Fitting an antibody to bacterial ribosomal protein bS16

A binder for this site on bS16, a protein of the bacterial small ribosomal subunit, faced a mixed chemical problem: a largely helical surface where nonpolar side chains lay among lysines, arginine and aspartates. Covering the former meant accommodating the charges of the latter. Nothing was measured at the bench, and every structure and outcome here was a computed prediction.

Target sequence: MVTIRLTRKGMKKAPMYRVVVADSRARRDGRFIENVGVYNPKDPKAIGTLKKDRIDYWISKGAKPSDAVRTLINRVAKAS

Starting antibody variable domains: VH: QVQLVQSGAELKKPGSSVKVSCKASGYDLDYPAINWVKQAPGQGLEWIGRIYPEDGDTHYNQDFKDKATLTVDKSTNTAYMELSSLRSEDTAVYYCARGSLTFIGDWGQGTLVTVSS VL: DIQMTQSPSTLSASVGDRVTITCKASENIKKRLSWYQQKPGKAPKLLIYGANILQTGVPSRFSGSGSGTDFTLTISSLQPDDFATYYCGQSYKSPSTFGQGTKVEVK

Co-folded model of the target and the binder:
Amino acid sequence: MVTIRLTRKGMKKAPMYRVVVADSRARRDGRFIENVGVYNPKDPKAIGTLKKDRIDYWISKGAKPSDAVRTLINRVAKAS
Amino acid sequence: QVQLVQSGAELKKPGSSVKVSCKASGYDLDYPAINWVKQAPGQGLEWIGRIYPEDGDTHYNQDFKDKATLTVDKSTNTAYMELSSLRSEDTAVYYCARGSLTFIGDWGQGTLVTVSS
Amino acid sequence: DIQMTQSPSTLSASVGDRVTITCKASENIKKRLSWYQQKPGKAPKLLIYGANILQTGVPSRFSGSGSGTDFTLTISSLQPDDFATYYCGQSYKSPSTFGQGTKVEVK
């Protein structure tokens, strides 16, 4: 199964995440199929760095967003 | 297979209201958004608005903000559109449609609302 | 609001013809353009999104192209099932808007 999830990027006190498409059996911070954005939890204005068209493509192909990604996607959808 | 099944046709008098339902199967309404579209007889497509089922937030076309109210009941996997103060120009087929971040996807079969005195 | 203008409004064609329908947006919408097919008494059906991405289950004789403001839907060899009304639509900017439609009918 293909999922869309966050992988850790950045430092302990300055956390950053990649939003990635990956096989659900892959480790959280392991190999991924595609990077579809970056998320900084301390900067909500950086939500606009998501690749909306790529996320839509993968969801149309059956990819399942994690709960965290689903919340993030819904915030991005409203800001547009 | 994703399906949106809408409630049946409605015949209404001017001044009344109507609530159209849109039940999802094969897909959770929590994500993505649900859009509503009007098609008057012999006319094109007009976007009414959309609802984000995760938290119930809505965006309305300004032309419909005083006409339509969008809600969702996640426990029954059903979205609703209520039209108030019905007039003859509200006679149309109303569609619900699954929304993505960048496009409108799968459509329900439509609900005819007829408003006549 | 972004206005979507289709041409032609009506198109007469025969089975086997190459059919081309255009859609112009009043402002740049990138590639965020969708095409829909609607038959009488039926809901619209998504054919193409992102200007050129075929929806699952749509025959390969349908294709889309364009970016910015000018977009084209092409049917490479028209089939009997393809006589319908076609709409373009955008969800780049709220409110979502649609073209006025192009009716493809039997010549």
């Amino acid at each position: 199964m293909v999922t869309i999830r966050l992988t850790r990027k950045g430092m302990k006190k300055a956390p950053m995440y990649r939003v990635v498409v990956a096989d659900s059996r892959a480790r959280r911070d392991g190999r991924f199929i595609e990077n579809v954005g970056v998320y900084n939890p301390k900067d909500p204005k950086a939500i606009g760095t998501l690749k909306k068209d790529r996320i839509d493509y993968w969801i149309s192909k059956g990819a399942k967003p994690s709960d965290a990604v689903r919340t993030l996607i819904n915030r991005v959808a409203k800001a547009s | 297979q994703v399906q949106l099944v809408q409630s049946g046709a409605e015949l209404k008098k001017p001044g009344s209201s109507v609530k159209v339902s849109c039940k999802a199967s094969g897909y959770d309404l929590d994500y993505p958004a649900i859009n509503w579209v009007k098609q008057a007889p012999g006319q094109g497509l007009e976007w009414i608005g959309r609802i984000y089922p995760e938290d119930g937030d809505t965006h309305y076309n300004q032309d419909f903000k005083d006409k339509a109210t969008l809600t969702v009941d996640k426990s029954t996997n059903t979205a609703y559109m209520e039209l108030s103060s019905l007039r003859s120009e509200d006679t149309a087929v109303y569609y619900c449609a699954r929304g993505s971040l960048t496009f409108i996807g799968d459509w329900g079969q439509g609900t005819l609302v007829t408003v006549s005195s | 609001d972004i206005q979507m203008t289709q041409s032609p409004s009506t198109l007469s064609a025969s089975v086997g013809d190459r059919v081309t329908i255009t859609c112009k947006a009043s402002e740049n919408i990138k590639k965020r353009l969708s095409w829909y097919q609607q038959k009488p008494g039926k809901a619209p059906k998504l054919l193409i999104y992102g200007a050129n991405i075929l929806q699952t289950g749509v025959p390969s004789r349908f294709s889309g192209s364009g970016s910015g403001t000018d977009f084209t839907l092409t049917i490479s060899s028209l089939q009997p099932d393809d006589f319908a009304t076609y709409y373009c639509g955008q969800s780049y900017k709220s409110p979502s808007t649609f073209g006025q439609g192009t009716k493809v009918e039997v010549k």

Residues were numbered sequentially along each chain, and the antibody's are labelled heavy or light.

The first mutant combined heavy Asp57Val and Thr102Gln, and its predicted binding trailed far behind that of the starting design. Heavy Asp57 had formed a salt bridge with target Lys78, while heavy Thr102 had touched target Lys52 and hydrogen-bonded to target Asp56. The mutant could not be placed reliably on the target, so its new contacts were unknown.

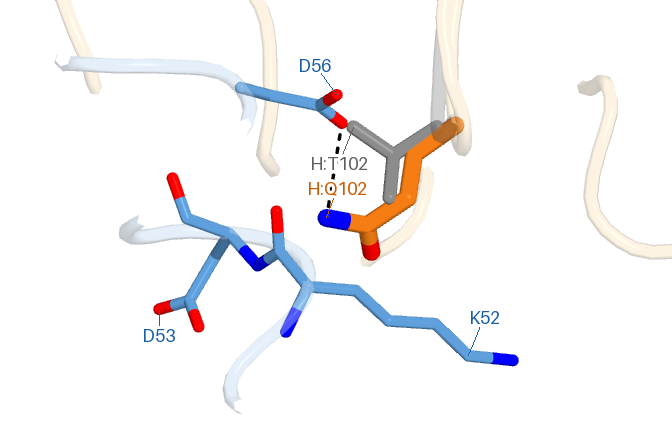
Heavy Thr102Gln near target Lys52, Asp53 and Asp56, with the old side chain gray, the new one orange and target residues blue. In every panel, a dashed line is a polar contact in that particular model; the text goes by what most predictions agree on, which may be fewer bonds.

With heavy Tyr31Leu, heavy Leu101Lys and light Thr56Tyr, the antibody was predicted to perform far worse than the starting design. Heavy Leu101 had nestled against target Ile55, Ile73 and Ala77, where a charged lysine would plausibly be costly. However, the binding arrangement was uncertain, and no single mutation could be blamed.

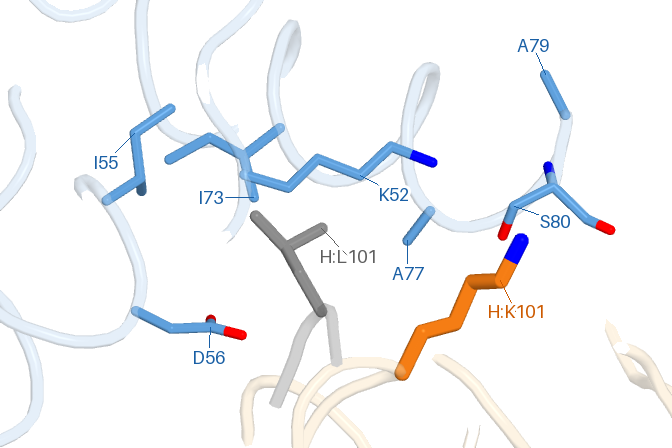
Heavy Leu101Lys, overlaid on the earlier design's pose, near target Ile55, Ile73 and Ala77.

Following heavy Asp30Glu and Tyr31Thr, the complex showed impaired predicted binding. Heavy Asp30 had paired with target Arg70, and heavy Tyr31 had covered target Ile59, Arg70 and Ile73. Threonine was perhaps too small and polar for that patch, though no dependable structure emerged to support this.

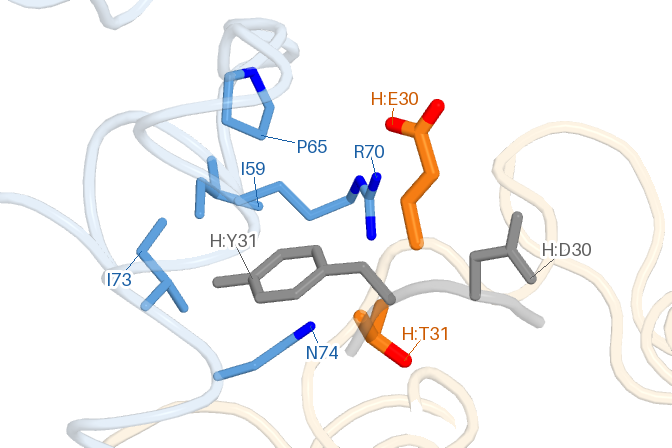
Heavy Tyr31Thr and Asp30Glu near target Ile59, Arg70 and Ile73.

Modelled binding by the heavy Asp57Lys and Leu101Trp mutant fell short of the starting design's. The lysine put a positive charge where an acid had met target Lys78, and tryptophan may have crowded the leucine's niche. Both explanations were tentative, since the docking was again unresolved.

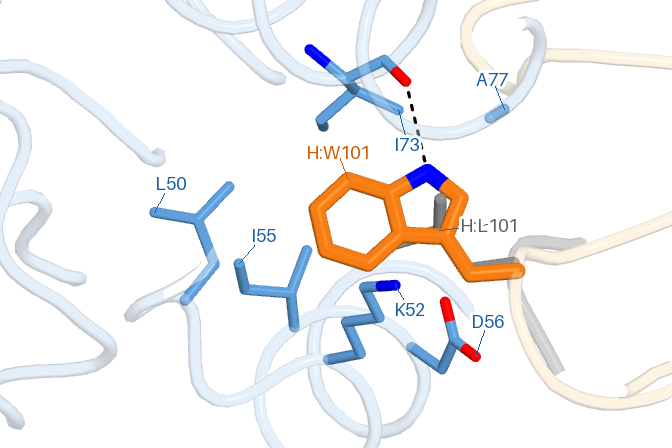
Heavy Leu101Trp near target Ile55, Ile73 and Ala77.

The heavy Ser100Leu and light Ser94Leu form was predicted to perform far better than the starting design, and became the best design so far. Heavy Ser100 had only grazed target Asp56, whereas leucine packed against it. Light position 94 made no lasting contact either way, so the added packing was the likelier cause, although neither mutation was tested alone.

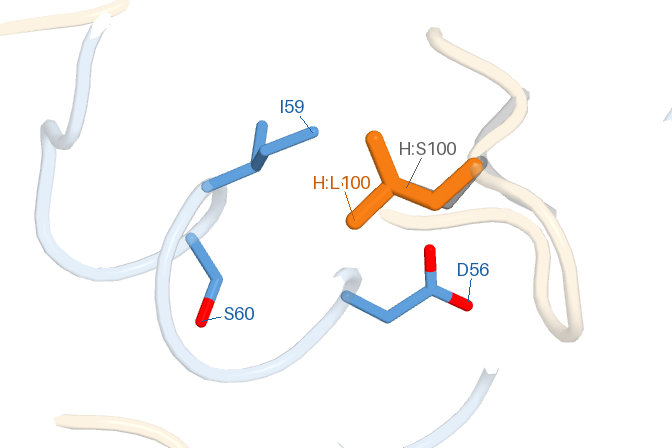
Heavy Ser100Leu near target Asp56, Ile59 and Ser60.

Following heavy Tyr52Phe, predicted binding improved, and the mutation was kept. The ring still lay against target Ala77 and Lys78 and now also reached target Asn74. Shedding the hydroxyl may have allowed a closer fit, even though heavy Asp30 lost its salt bridge to target Arg70.

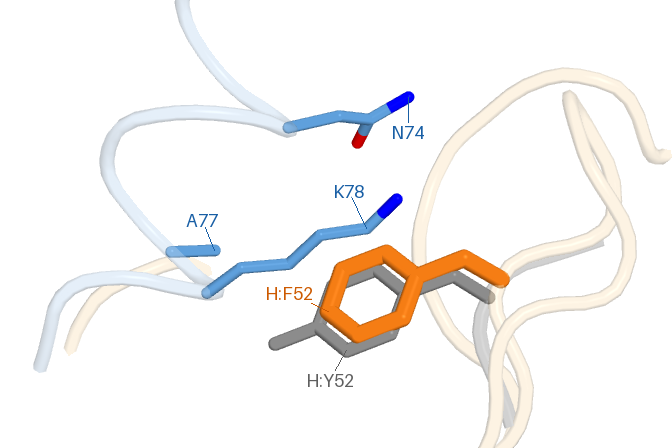
Heavy Tyr52Phe near target Asn74, Ala77 and Lys78.

Computed binding by the heavy Tyr31Leu mutant resembled that of the best design so far, so tyrosine stayed. Leucine held on to target Pro65 and Arg70 but let go of Ile59 and Ile73, suggesting that an aromatic ring was not essential here.

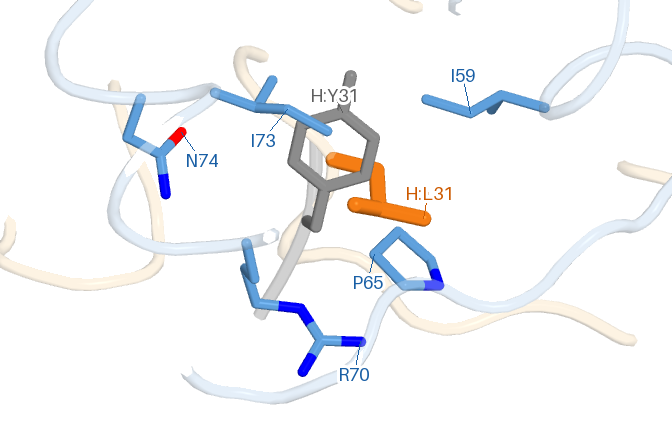
Heavy Tyr31Leu near target Ile59, Pro65, Arg70 and Ile73.

The heavy Phe103Tyr form was expected to perform on a par with the best design so far, and was not adopted. Both rings rested on target Asp56, and the added hydroxyl found no partner on the target.

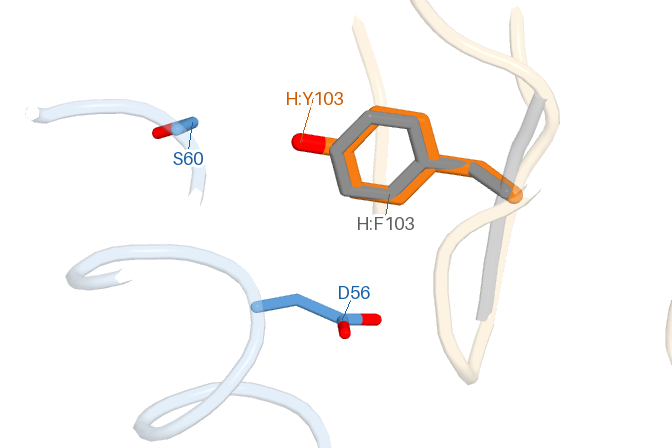
Heavy Phe103Tyr near target Asp56 and Ser60.

Following heavy Tyr27Trp and Phe103Glu, modelled binding weakened. Heavy position 27 had no steady hold on the target before or after. Glutamate gave up the ring's contact with target Asp56, plausibly through repulsion between acids. Light Arg32 also lost its salt bridge to target Asp53, although heavy Asp30 regained its own with target Arg70.

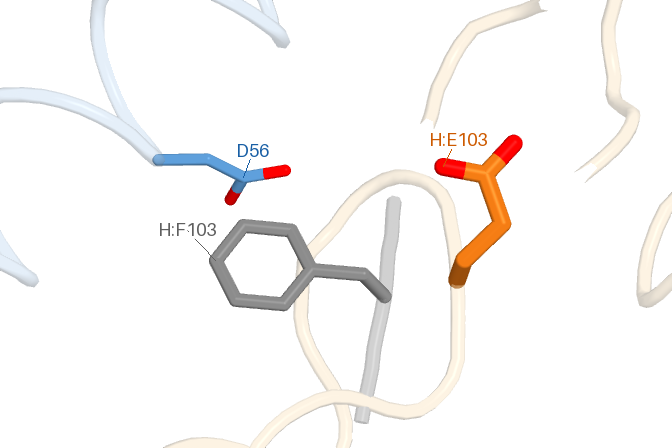
Heavy Phe103Glu near target Asp56.

For heavy Asp30Thr, Tyr31Leu and Phe103Tyr together, predicted binding matched that of the best design so far, which was retained. Threonine hydrogen-bonded to target Arg70, where aspartate had merely packed. Leucine kept the tyrosine's partners except target Ile59, and heavy Tyr103 stayed on target Asp56.

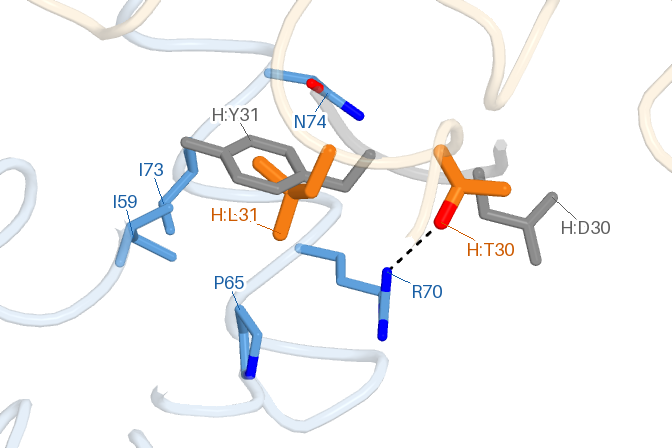
Heavy Tyr31Leu and Asp30Thr near target Ile59, Arg70 and Ile73.

The light Lys30Asp form performed about as well in the prediction as the best design so far, and was set aside. Neither side chain engaged the target consistently, which probably explained why reversing the charge mattered so little.

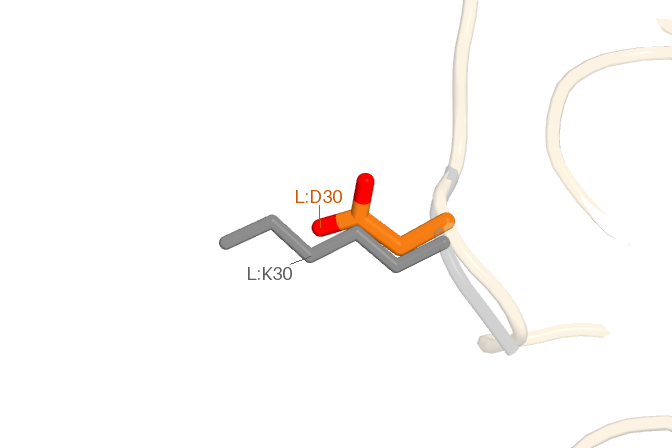
Light Lys30Asp, with no target residue close enough to draw.

Following heavy Asp30Tyr, Arg50Pro and Leu100Val, predicted binding was greatly impaired. The new tyrosine and valine still touched target Arg70 and Asp56, respectively. Proline, however, abolished the hydrogen bond from heavy Arg50 to the backbone of target Ala77, and nearby heavy Phe52 and His59 each lost a contact. A distorted second heavy-chain loop was a plausible, unproven cause.

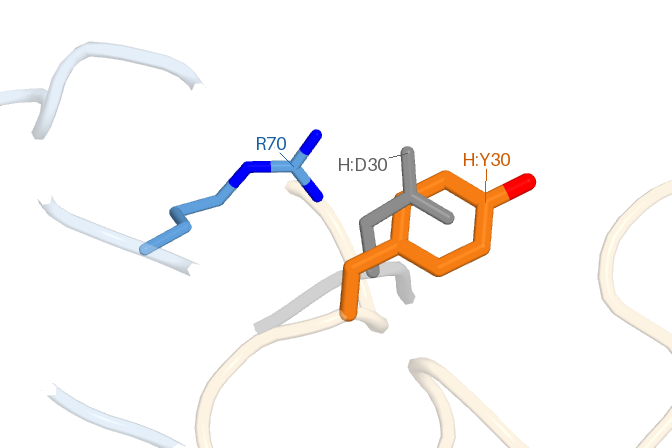
Heavy Asp30Tyr near target Arg70.

With heavy Tyr31Leu, Pro32Gly and Asp57Val, computed binding surpassed that of the best design so far, and all three were carried forward. Leucine now kept all the tyrosine's partners. Heavy Gly32 made a backbone hydrogen bond to target Asn74 that proline had lacked, heavy Asp30 added another, and heavy Asp28 paired with target Arg70. Valine still packed on target Lys78, without the salt bridge. Glycine's flexibility may have let the loop settle, but its contribution was never isolated.

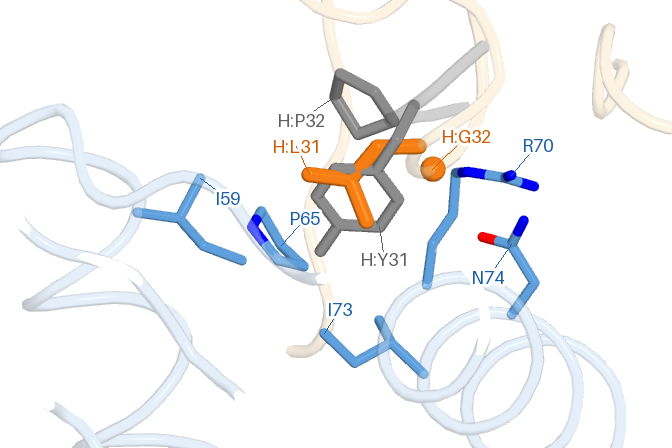
Heavy Tyr31Leu and Pro32Gly near target Ile59, Arg70, Ile73 and Asn74.

The form carrying heavy Leu31Met, heavy Asp55Gln and light Tyr49Phe was predicted to perform far worse than the best design so far. Methionine lost target Ile59 and Ile73, and glutamine reduced a salt bridge with target Lys78 to a hydrogen bond. Light Phe49 packed more closely on target Tyr57 and Ser60, apparently without compensating. Leucine had once lost the same isoleucines harmlessly, so the missing charge was a reasonable suspect.

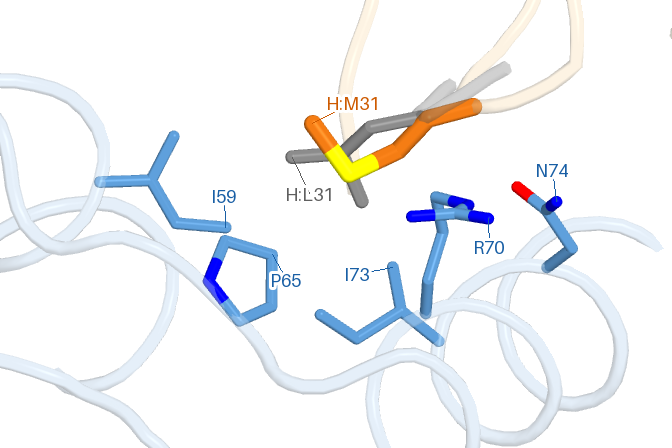
Heavy Leu31Met near target Ile59, Pro65, Arg70 and Ile73.

Following heavy Asp30Thr, heavy Glu54Asp and light Arg32Tyr, predicted binding was essentially unchanged, and the mutations were dropped. Threonine preserved the backbone bond to target Asn74. The shorter heavy Asp54 kept target Asn74 and Lys78 but lost Arg70. Light Tyr32 packed on target Lys52, removing both a like-charge encounter there and a salt bridge to target Asp53, effects that may have cancelled.

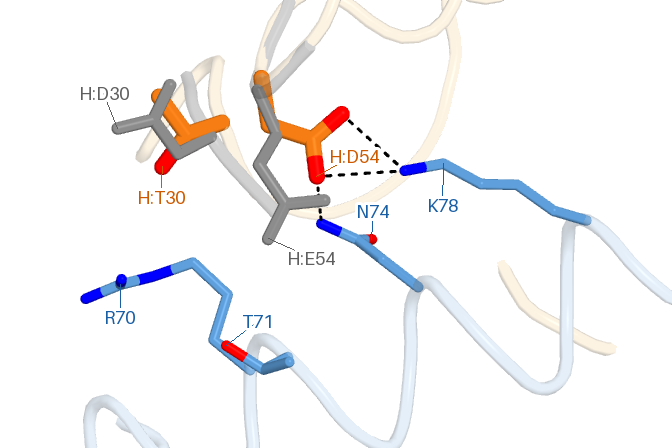
Heavy Glu54Asp and Asp30Thr near target Arg70, Asn74 and Lys78.

The best design overall carried heavy Tyr31Leu, Pro32Gly, Tyr52Phe, Asp57Val and Ser100Leu, plus light Ser94Leu. Its interface was modelled with confidence, and its predicted binding far exceeded the starting design's.

Final sequences: VH: QVQLVQSGAELKKPGSSVKVSCKASGYDLDLGAINWVKQAPGQGLEWIGRIFPEDGVTHYNQDFKDKATLTVDKSTNTAYMELSSLRSEDTAVYYCARGLLTFIGDWGQGTLVTVSS VL: DIQMTQSPSTLSASVGDRVTITCKASENIKKRLSWYQQKPGKAPKLLIYGANILQTGVPSRFSGSGSGTDFTLTISSLQPDDFATYYCGQSYKLPSTFGQGTKVEVK

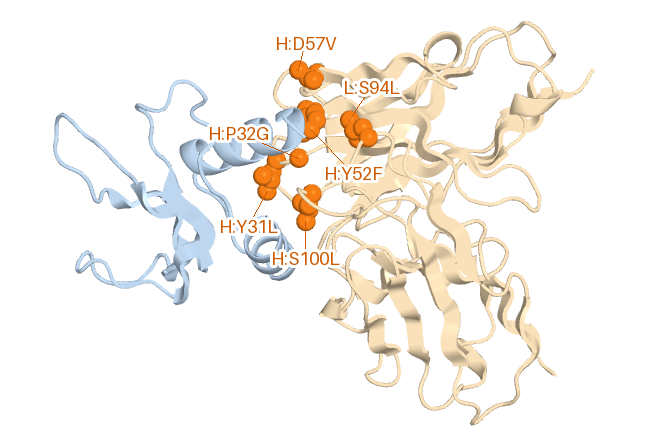
The final complex, with the target pale blue, the antibody pale orange and the changed side chains as orange spheres.

The predictions favored nonpolar cover edged with polar partners. Heavy Leu101 sat on target Ile55, Ile73, Val76 and Ala77, and heavy Leu31 on target Ile59, Pro65 and Ile73. Target Asp56 suited hydrogen bonds from heavy Thr102 and the heavy Leu101 backbone, flanked by heavy Leu100 and an aromatic ring at heavy 103. Target Arg70 and Lys78 took acids at heavy 28, 54 and 55, with heavy Phe52 packed alongside, while target Asn74 bonded to the backbone at heavy 30 and 32.

Changes to avoid, each seen only alongside other mutations, included charge or extra bulk at heavy 101, an acid at heavy 103, lysine at heavy 57, proline at heavy 50 and loss of the acid at heavy 55.